Side-chain substitutions in a nanobody designed against a ubiquitin-like protein

The target is a ubiquitin-like domain-containing protein from Nepetoideae.

Target sequence: MEGRATTSGKSRLDQPLQHKTVVAIKSQDGDTAYYRVEREKKIGVLLSIYCKGRNIKKSDVTFIHDGVRIQPTKTFIQLGIKDGDEIDAMVHQNGGGYLC

Starting nanobody, numbered sequentially along the chain: QVQLVESGGGLVQAGGSLRLSCAVSGRTLSDFTMGWFRQAPGKEREFVAGIGRSVRDTYVADSAKGRFTISRDNAKNSVYLQMDSLKPEDTALYYCAADRSKNLLSLIRGRGYFYWGQGTQVTVSS

A model of the two together, with the target as the first chain:
């Protein structure tokens, strides 16, 4: 309780580590989902959880980190995704493929 | 000068409900991501729930998922924590926190400079 500003100030918080990595997936409409992840796991599991939670087909979404399309078979370590990083989710309106 | 004032705590029997409120003054609530933390006797402070600048941008800690709901009302400059199916282990001092970040990452990670309220006590009896 000490050091906590009541209503007129700020104080620093450094909570004990409960998980090594928290990441965000941000949709193009600004909606954001947050996940605690194990960095040695393949990212495809997280992407599946995201899609299920939003009732979206995986084929209708492209996931991007640091300007690069995510390969679902890679781990967070292999992708260089760190604690506090954001992943962009780009939901397609037109579906895949070209008809031309 | 930013002020956060919590209210709505109290004594409740297990299985009961409470609604906590956090009134923000001095700045518009839309400038902040908001969160609730709690500290039980003999335990470390822990993150409970957070809400981003969008009402759909929410995160609830595993210990409270399905039981607690966070919401915000920008017109009333207030954030709420609806606590249902309360358990004795939910007994704690509950704090509202405000962060100027654009998302919840700092609050969820528990790392940052936050504005804090004084807290409101929640006691859940068996």

All structures and binding effects described here are computed predictions, and none has been measured in an experiment.

1. The substitution S54R, in CDR2 of the nanobody, is predicted to boost binding greatly. The serine makes no lasting contact, whereas the arginine forms a salt bridge with target D31 and a hydrogen bond to the backbone of target D29. A long, positive side chain probably suits this acidic patch. Elsewhere, binder Y59 loses its hydrogen bond to target R36, and binder I108 gains a backbone hydrogen bond to that residue. This variant becomes the parent sequence, the best design so far, on which further substitutions are made.

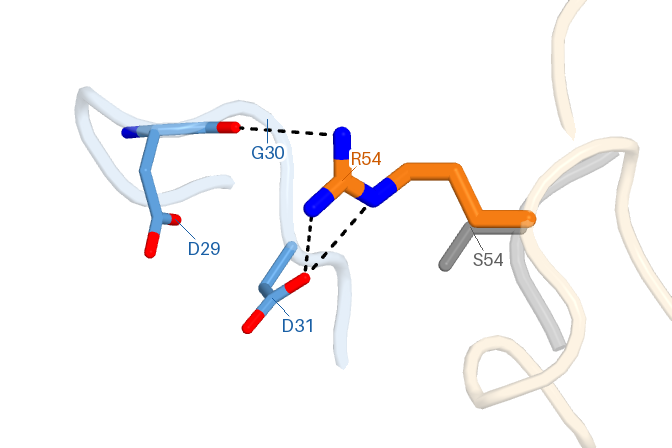
S54R beside target D29, G30 and D31, with the old side chain in gray, the new one in orange and target residues in blue. In every panel, a dashed line is a polar contact in that particular model; the description keeps to bonds found in a majority of the models.

2. With R54M in CDR2 and L105H and Y115F in CDR3, computed binding goes down sharply. The variant has no reliable bound structure, so only the contacts of the parent sequence can guide an explanation. Methionine cannot keep the salt bridge to target D31, and histidine brings polarity where leucine lay against target V22, V23, A24, Y34 and G84. Binder Y115, beside target K10, loses only its hydroxyl. The effects cannot be separated, and none of the substitutions is kept.

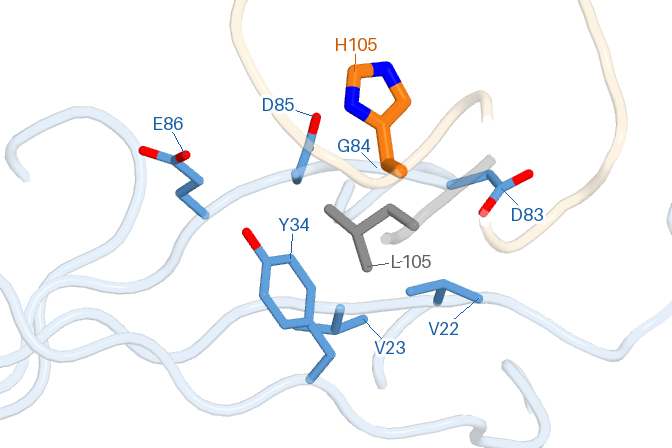
L105H among target V22, V23, Y34 and G84.

3. The CDR2 variant R56H, D57K, T58F comes out far behind in the prediction and is dropped. In the parent sequence, R56 forms a salt bridge with target D31, D57 hydrogen-bonds to the backbone of target T32, and T58 only grazes target Y34. Lysine might relieve the repulsion between binder D57 and target D31, but mostly uncharged histidine is a poor replacement for arginine. The variant's placement is uncertain, so this trade-off remains conjecture.

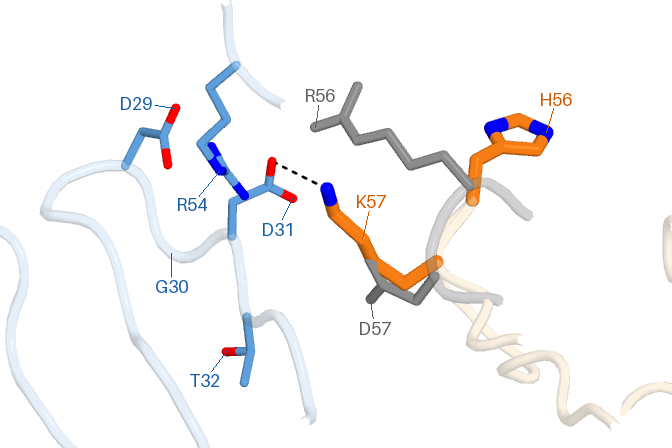
D57K and R56H near target D29, G30, D31 and T32.

4. Together, R109L and Y113D in CDR3 are predicted to be strongly deleterious. Binder R109 lies against target V22, D83 and G84 and pairs with the charge of D83, while leucine merely touches D83. Binder Y113 rests on target S11 and R12, but the aspartate finds no stable partner here. The nanobody shifts, and its F37, R45 and L105 lose contacts with target L13, Q15 and V22, respectively. This wider loosening may explain the result, and the parent sequence stands.

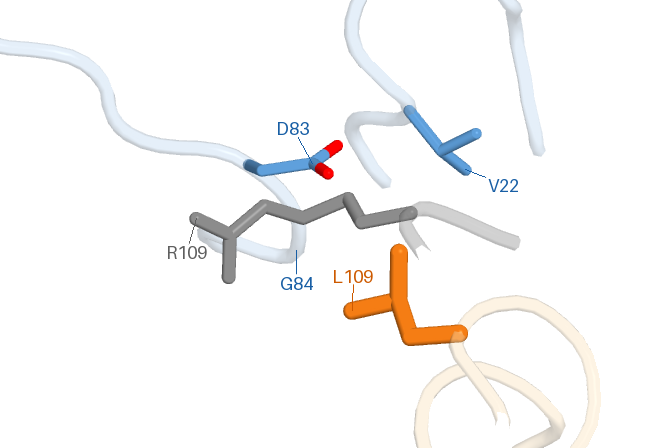
R109L with target V22, D83 and G84.

5. R111T, alone in CDR3, is predicted to diminish binding severely and is not kept. The arginine lies along target D14, forms a salt bridge with it and hydrogen-bonds to the backbone of target Q15. No dependable complex emerges with threonine, which presumably lacks the reach and charge for these interactions.

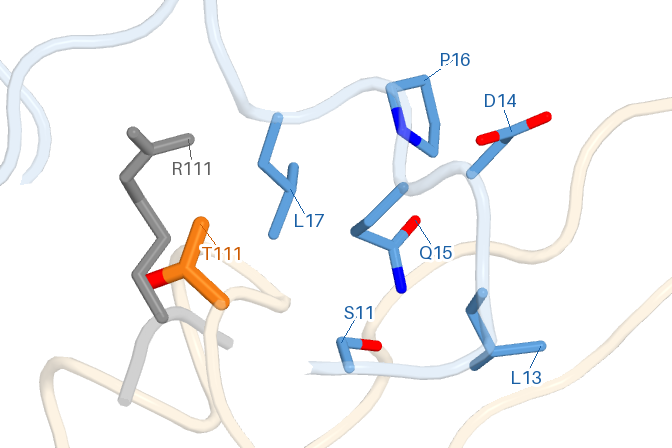
R111T near target L13, D14, Q15 and L17.

6. A variant combining R54S in CDR2 with N103S and R109G in CDR3 is predicted to bind far more weakly. It removes the arginines that pair with target D31 and D83, and shortens binder N103, which touches target Y34 and hydrogen-bonds to target E86. Losing these polar interactions together is a plausible cause, although the new interface cannot be modelled with confidence. The parent sequence is unchanged.

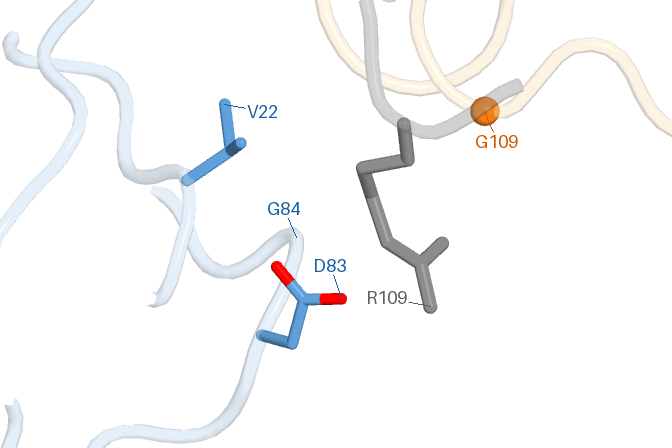
R109G, laid onto the pose of the parent sequence, with target V22, D83 and G84.

7. When R109L is made on its own, computed binding goes down steeply. Leucine still touches target D83 but gives up the salt bridge and the contacts with target V22 and G84. Binder L105 also loses contact with target V23, and binder I108 loses its backbone hydrogen bond to target R36. In this background the arginine appears to help seat the surrounding loop, and it stays.

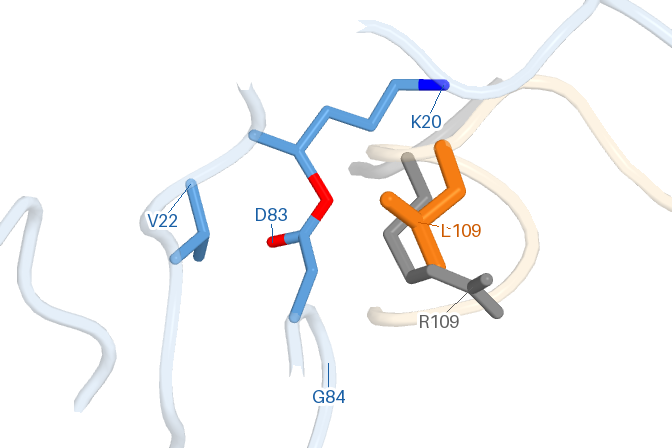
R109L beside target K20, V22, D83 and G84.

8. The CDR3 substitution F114V is predicted to be highly deleterious and is discarded. Binder F114 leans on target L13 and shares a main-chain hydrogen bond with target S11. Valine could in principle keep that bond, yet the variant has no convincing bound arrangement. The larger ring may be needed to cover L13 and hold the backbones together.

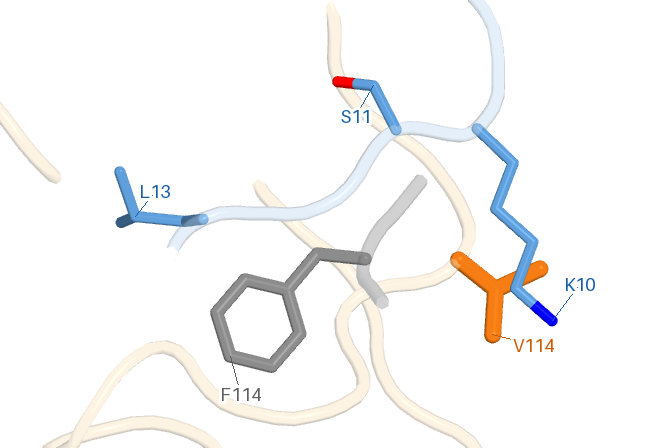
F114V, superimposed on the pose of the parent sequence, with target K10, S11 and L13.

9. R109H, F114L and Y115I, all in CDR3, come out far behind in the prediction and are not retained. Histidine is unlikely to preserve the salt bridge to target D83, and the other substitutions remove the aromatic rings that meet target L13 and K10. Without a trustworthy structure of the variant, their shares of the loss are unknown.

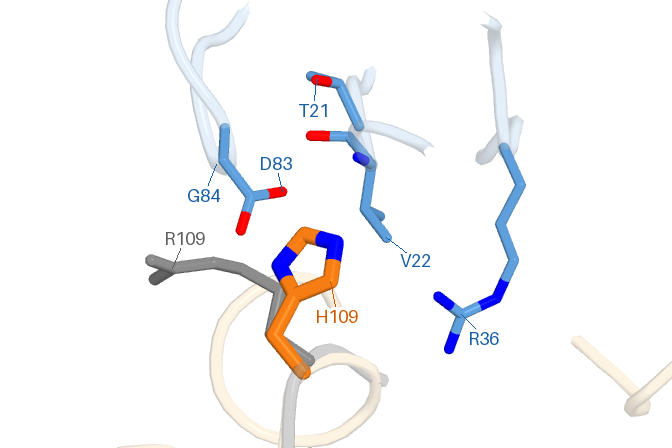
R109H, laid onto the pose of the parent sequence, near target V22, R36, D83 and G84.

10. Combining D57E in CDR2 with L105F and F114Y in CDR3 is predicted to diminish binding greatly. Each substitution enlarges a side chain already at the interface: binder D57 near target D31 and T32, binder L105 against target V22 to A24 and Y34, and binder F114 against target L13. Crowding at one of these sites is possible, but the complex is too uncertain to show where. The parent sequence is kept.

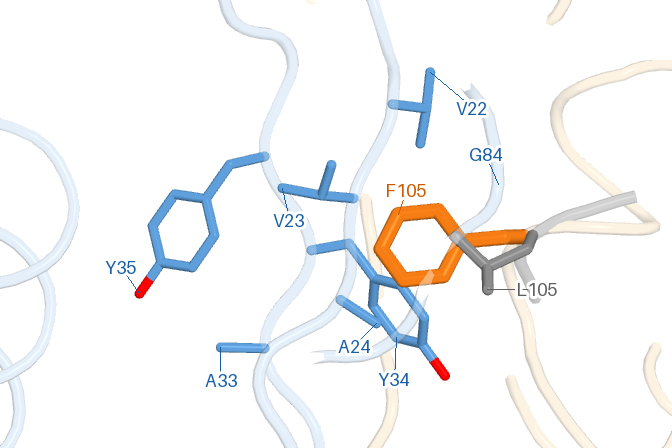
L105F, superimposed on the pose of the parent sequence, with target V22, V23, A24, Y34 and G84.

11. The CDR3 variant R100E, L105F, R109L is predicted to bind more tightly and becomes the parent sequence. Binder R100 has no persistent contact, whereas glutamate forms a salt bridge with target K10. Binder F105 keeps the contacts of the leucine and extends to target E86, and binder L109 touches target V22 and D83 without a salt bridge. Binder R54 and D57 settle against target D31, while binder N103 releases target Y34 and E86. Because R109L alone was strongly unfavorable, the new charge pair, the larger ring or both probably compensate for it.

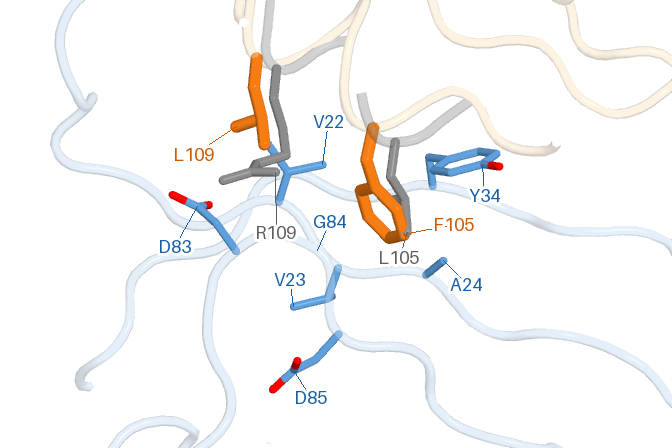
L105F and R109L among target V22, V23, A24, Y34, D83 and G84.

12. With V55E in CDR2 and Y113D in CDR3, computed binding goes up, and both are carried forward. Binder position 55 makes no sustained contact before or after. Binder D113 exchanges the tyrosine's packing against target S11 and R12 for a salt bridge with R12 and contact with target K10, against which binder E100 now also rests. Charge matching along this basic stretch is a likely explanation, though V55E may contribute. The same aspartate found no partner in variant 4, so its value seems to depend on the surrounding sequence.

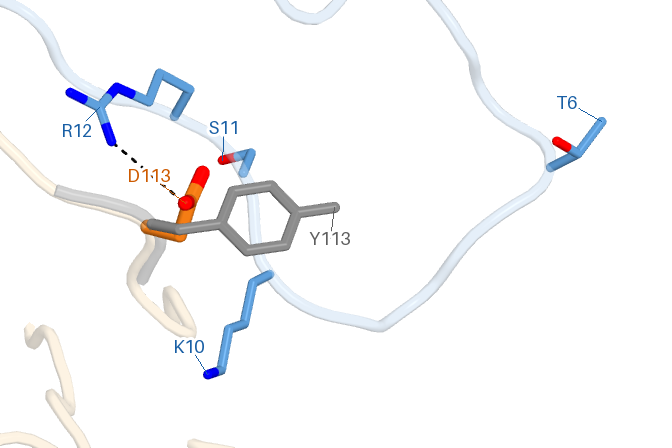
Y113D beside target K10, S11 and R12.

13. L109I in CDR3 comes out behind in the prediction, so leucine is retained. Isoleucine keeps the contact with target V22 but loses that with target D83. The two side chains are equal in size, which suggests that branching next to the backbone fits this site less well.

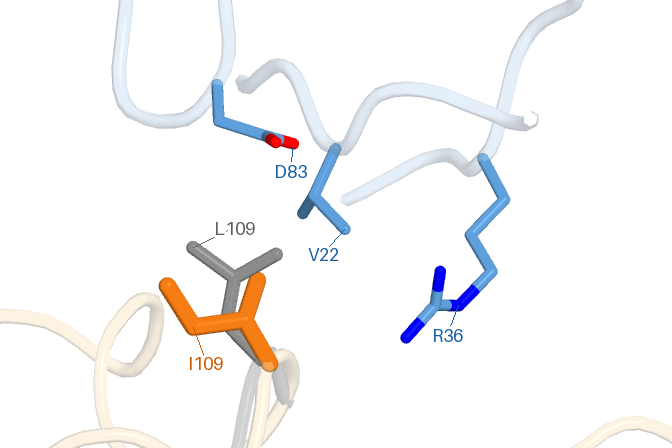
L109I with target V22, R36 and D83.

14. The CDR1 substitution T33S is predicted to be neutral. Neither threonine nor serine engages the target consistently, so the missing methyl group probably matters little. The parent sequence keeps T33.

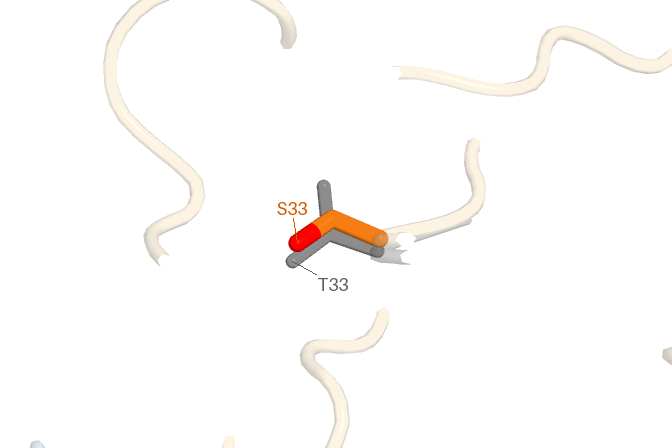
T33S, with no target residue close enough to be drawn.

15. Y59W in CDR2, with F105N and D113E in CDR3, is predicted to be severely deleterious, and the variant is set aside. No well-defined complex results. Asparagine offers a small polar group to the largely nonpolar patch around target V22, A24 and Y34, which is probably costly. However, the bulkier ring beside target Y34 and the longer acid facing target R12 could also contribute.

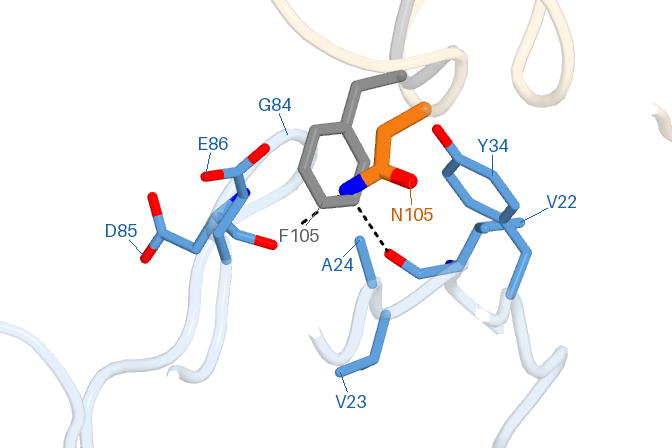
F105N among target V22, V23, A24, Y34, G84 and E86.

16. A variant carrying D57Q in CDR2 and I108W and R111L in CDR3 is predicted to bind much more weakly and is not adopted. Its position on the target is unresolved. Leucine cannot reproduce the arginine's bonds to target D14 and Q15, and tryptophan may be too large where binder I108 meets target V22 and Y34. Glutamine removes a like charge near target D31, but any benefit is outweighed.

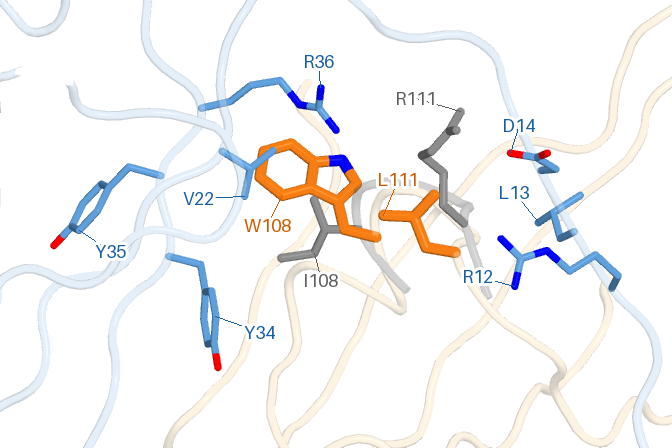
R111L and I108W, laid onto the pose of the parent sequence, with target D14, V22, Y34 and R36.

17. With R111N alone in CDR3, computed binding goes down by a wide margin. Asparagine hydrogen-bonds to target R12, replacing the arginine's salt bridge to target D14, its hydrogen bond to the Q15 backbone and its contact with L17. In the binder framework, F37 moves from target L13 to L17, and R45 loses its bond to target Q15. New contacts, including a salt bridge from binder D62 to target R36, do not make up the loss. As with R111T, the result suggests that arginine anchors this part of the interface, and it is kept.

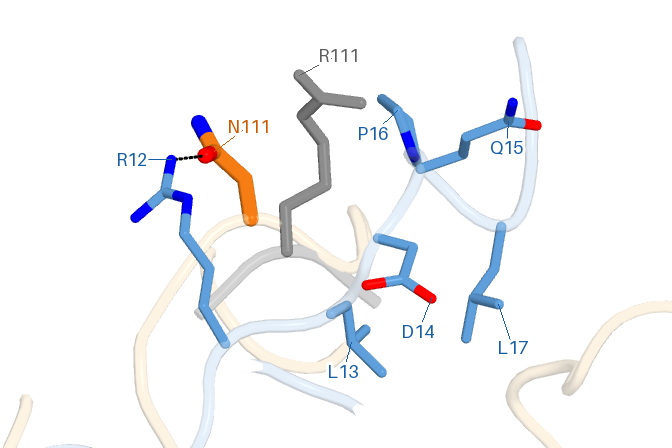
R111N near target R12, L13, D14, Q15 and L17.

The best design overall is variant 12, which carries S54R, V55E, R100E, L105F, R109L and Y113D. It is predicted to bind far more tightly than the starting nanobody, and its interface is modelled with confidence.

Final sequence: QVQLVESGGGLVQAGGSLRLSCAVSGRTLSDFTMGWFRQAPGKEREFVAGIGRRERDTYVADSAKGRFTISRDNAKNSVYLQMDSLKPEDTALYYCAADESKNLFSLILGRGDFYWGQGTQVTVSS

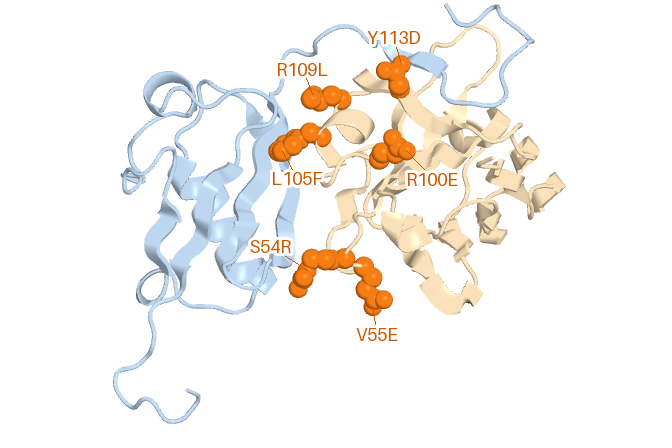
The whole final complex, with the target in pale blue, the binder in pale orange and side chains that differ from the start as orange spheres.

The predictions favor a binder that matches the target's charges patch by patch. Binder arginines at 54 and 56 face target D31, and the arginine at 111 faces target D14. Acids at binder positions 100 and 113 meet target K10 and R12, although neither was tested alone.

The predictions also favor well-fitted nonpolar side chains. Leucine or phenylalanine at binder position 105, supported by Y59, L104 and I108, covers the surface around target V22 and Y34. Binder F114, with framework F37 and W116, covers target L13, while the backbone of binder G110, G112 and F114 pairs with that of target Q15, L13 and S11. Binder position 109 depends on context: arginine is preferred in the earlier background, and leucine succeeds only alongside E100 and F105, where it outperforms isoleucine.

The clearest substitutions to avoid are those that replace binder R111 or shrink F114. Polar residues at binder position 105 also look unfavorable, though that evidence comes only from combined substitutions.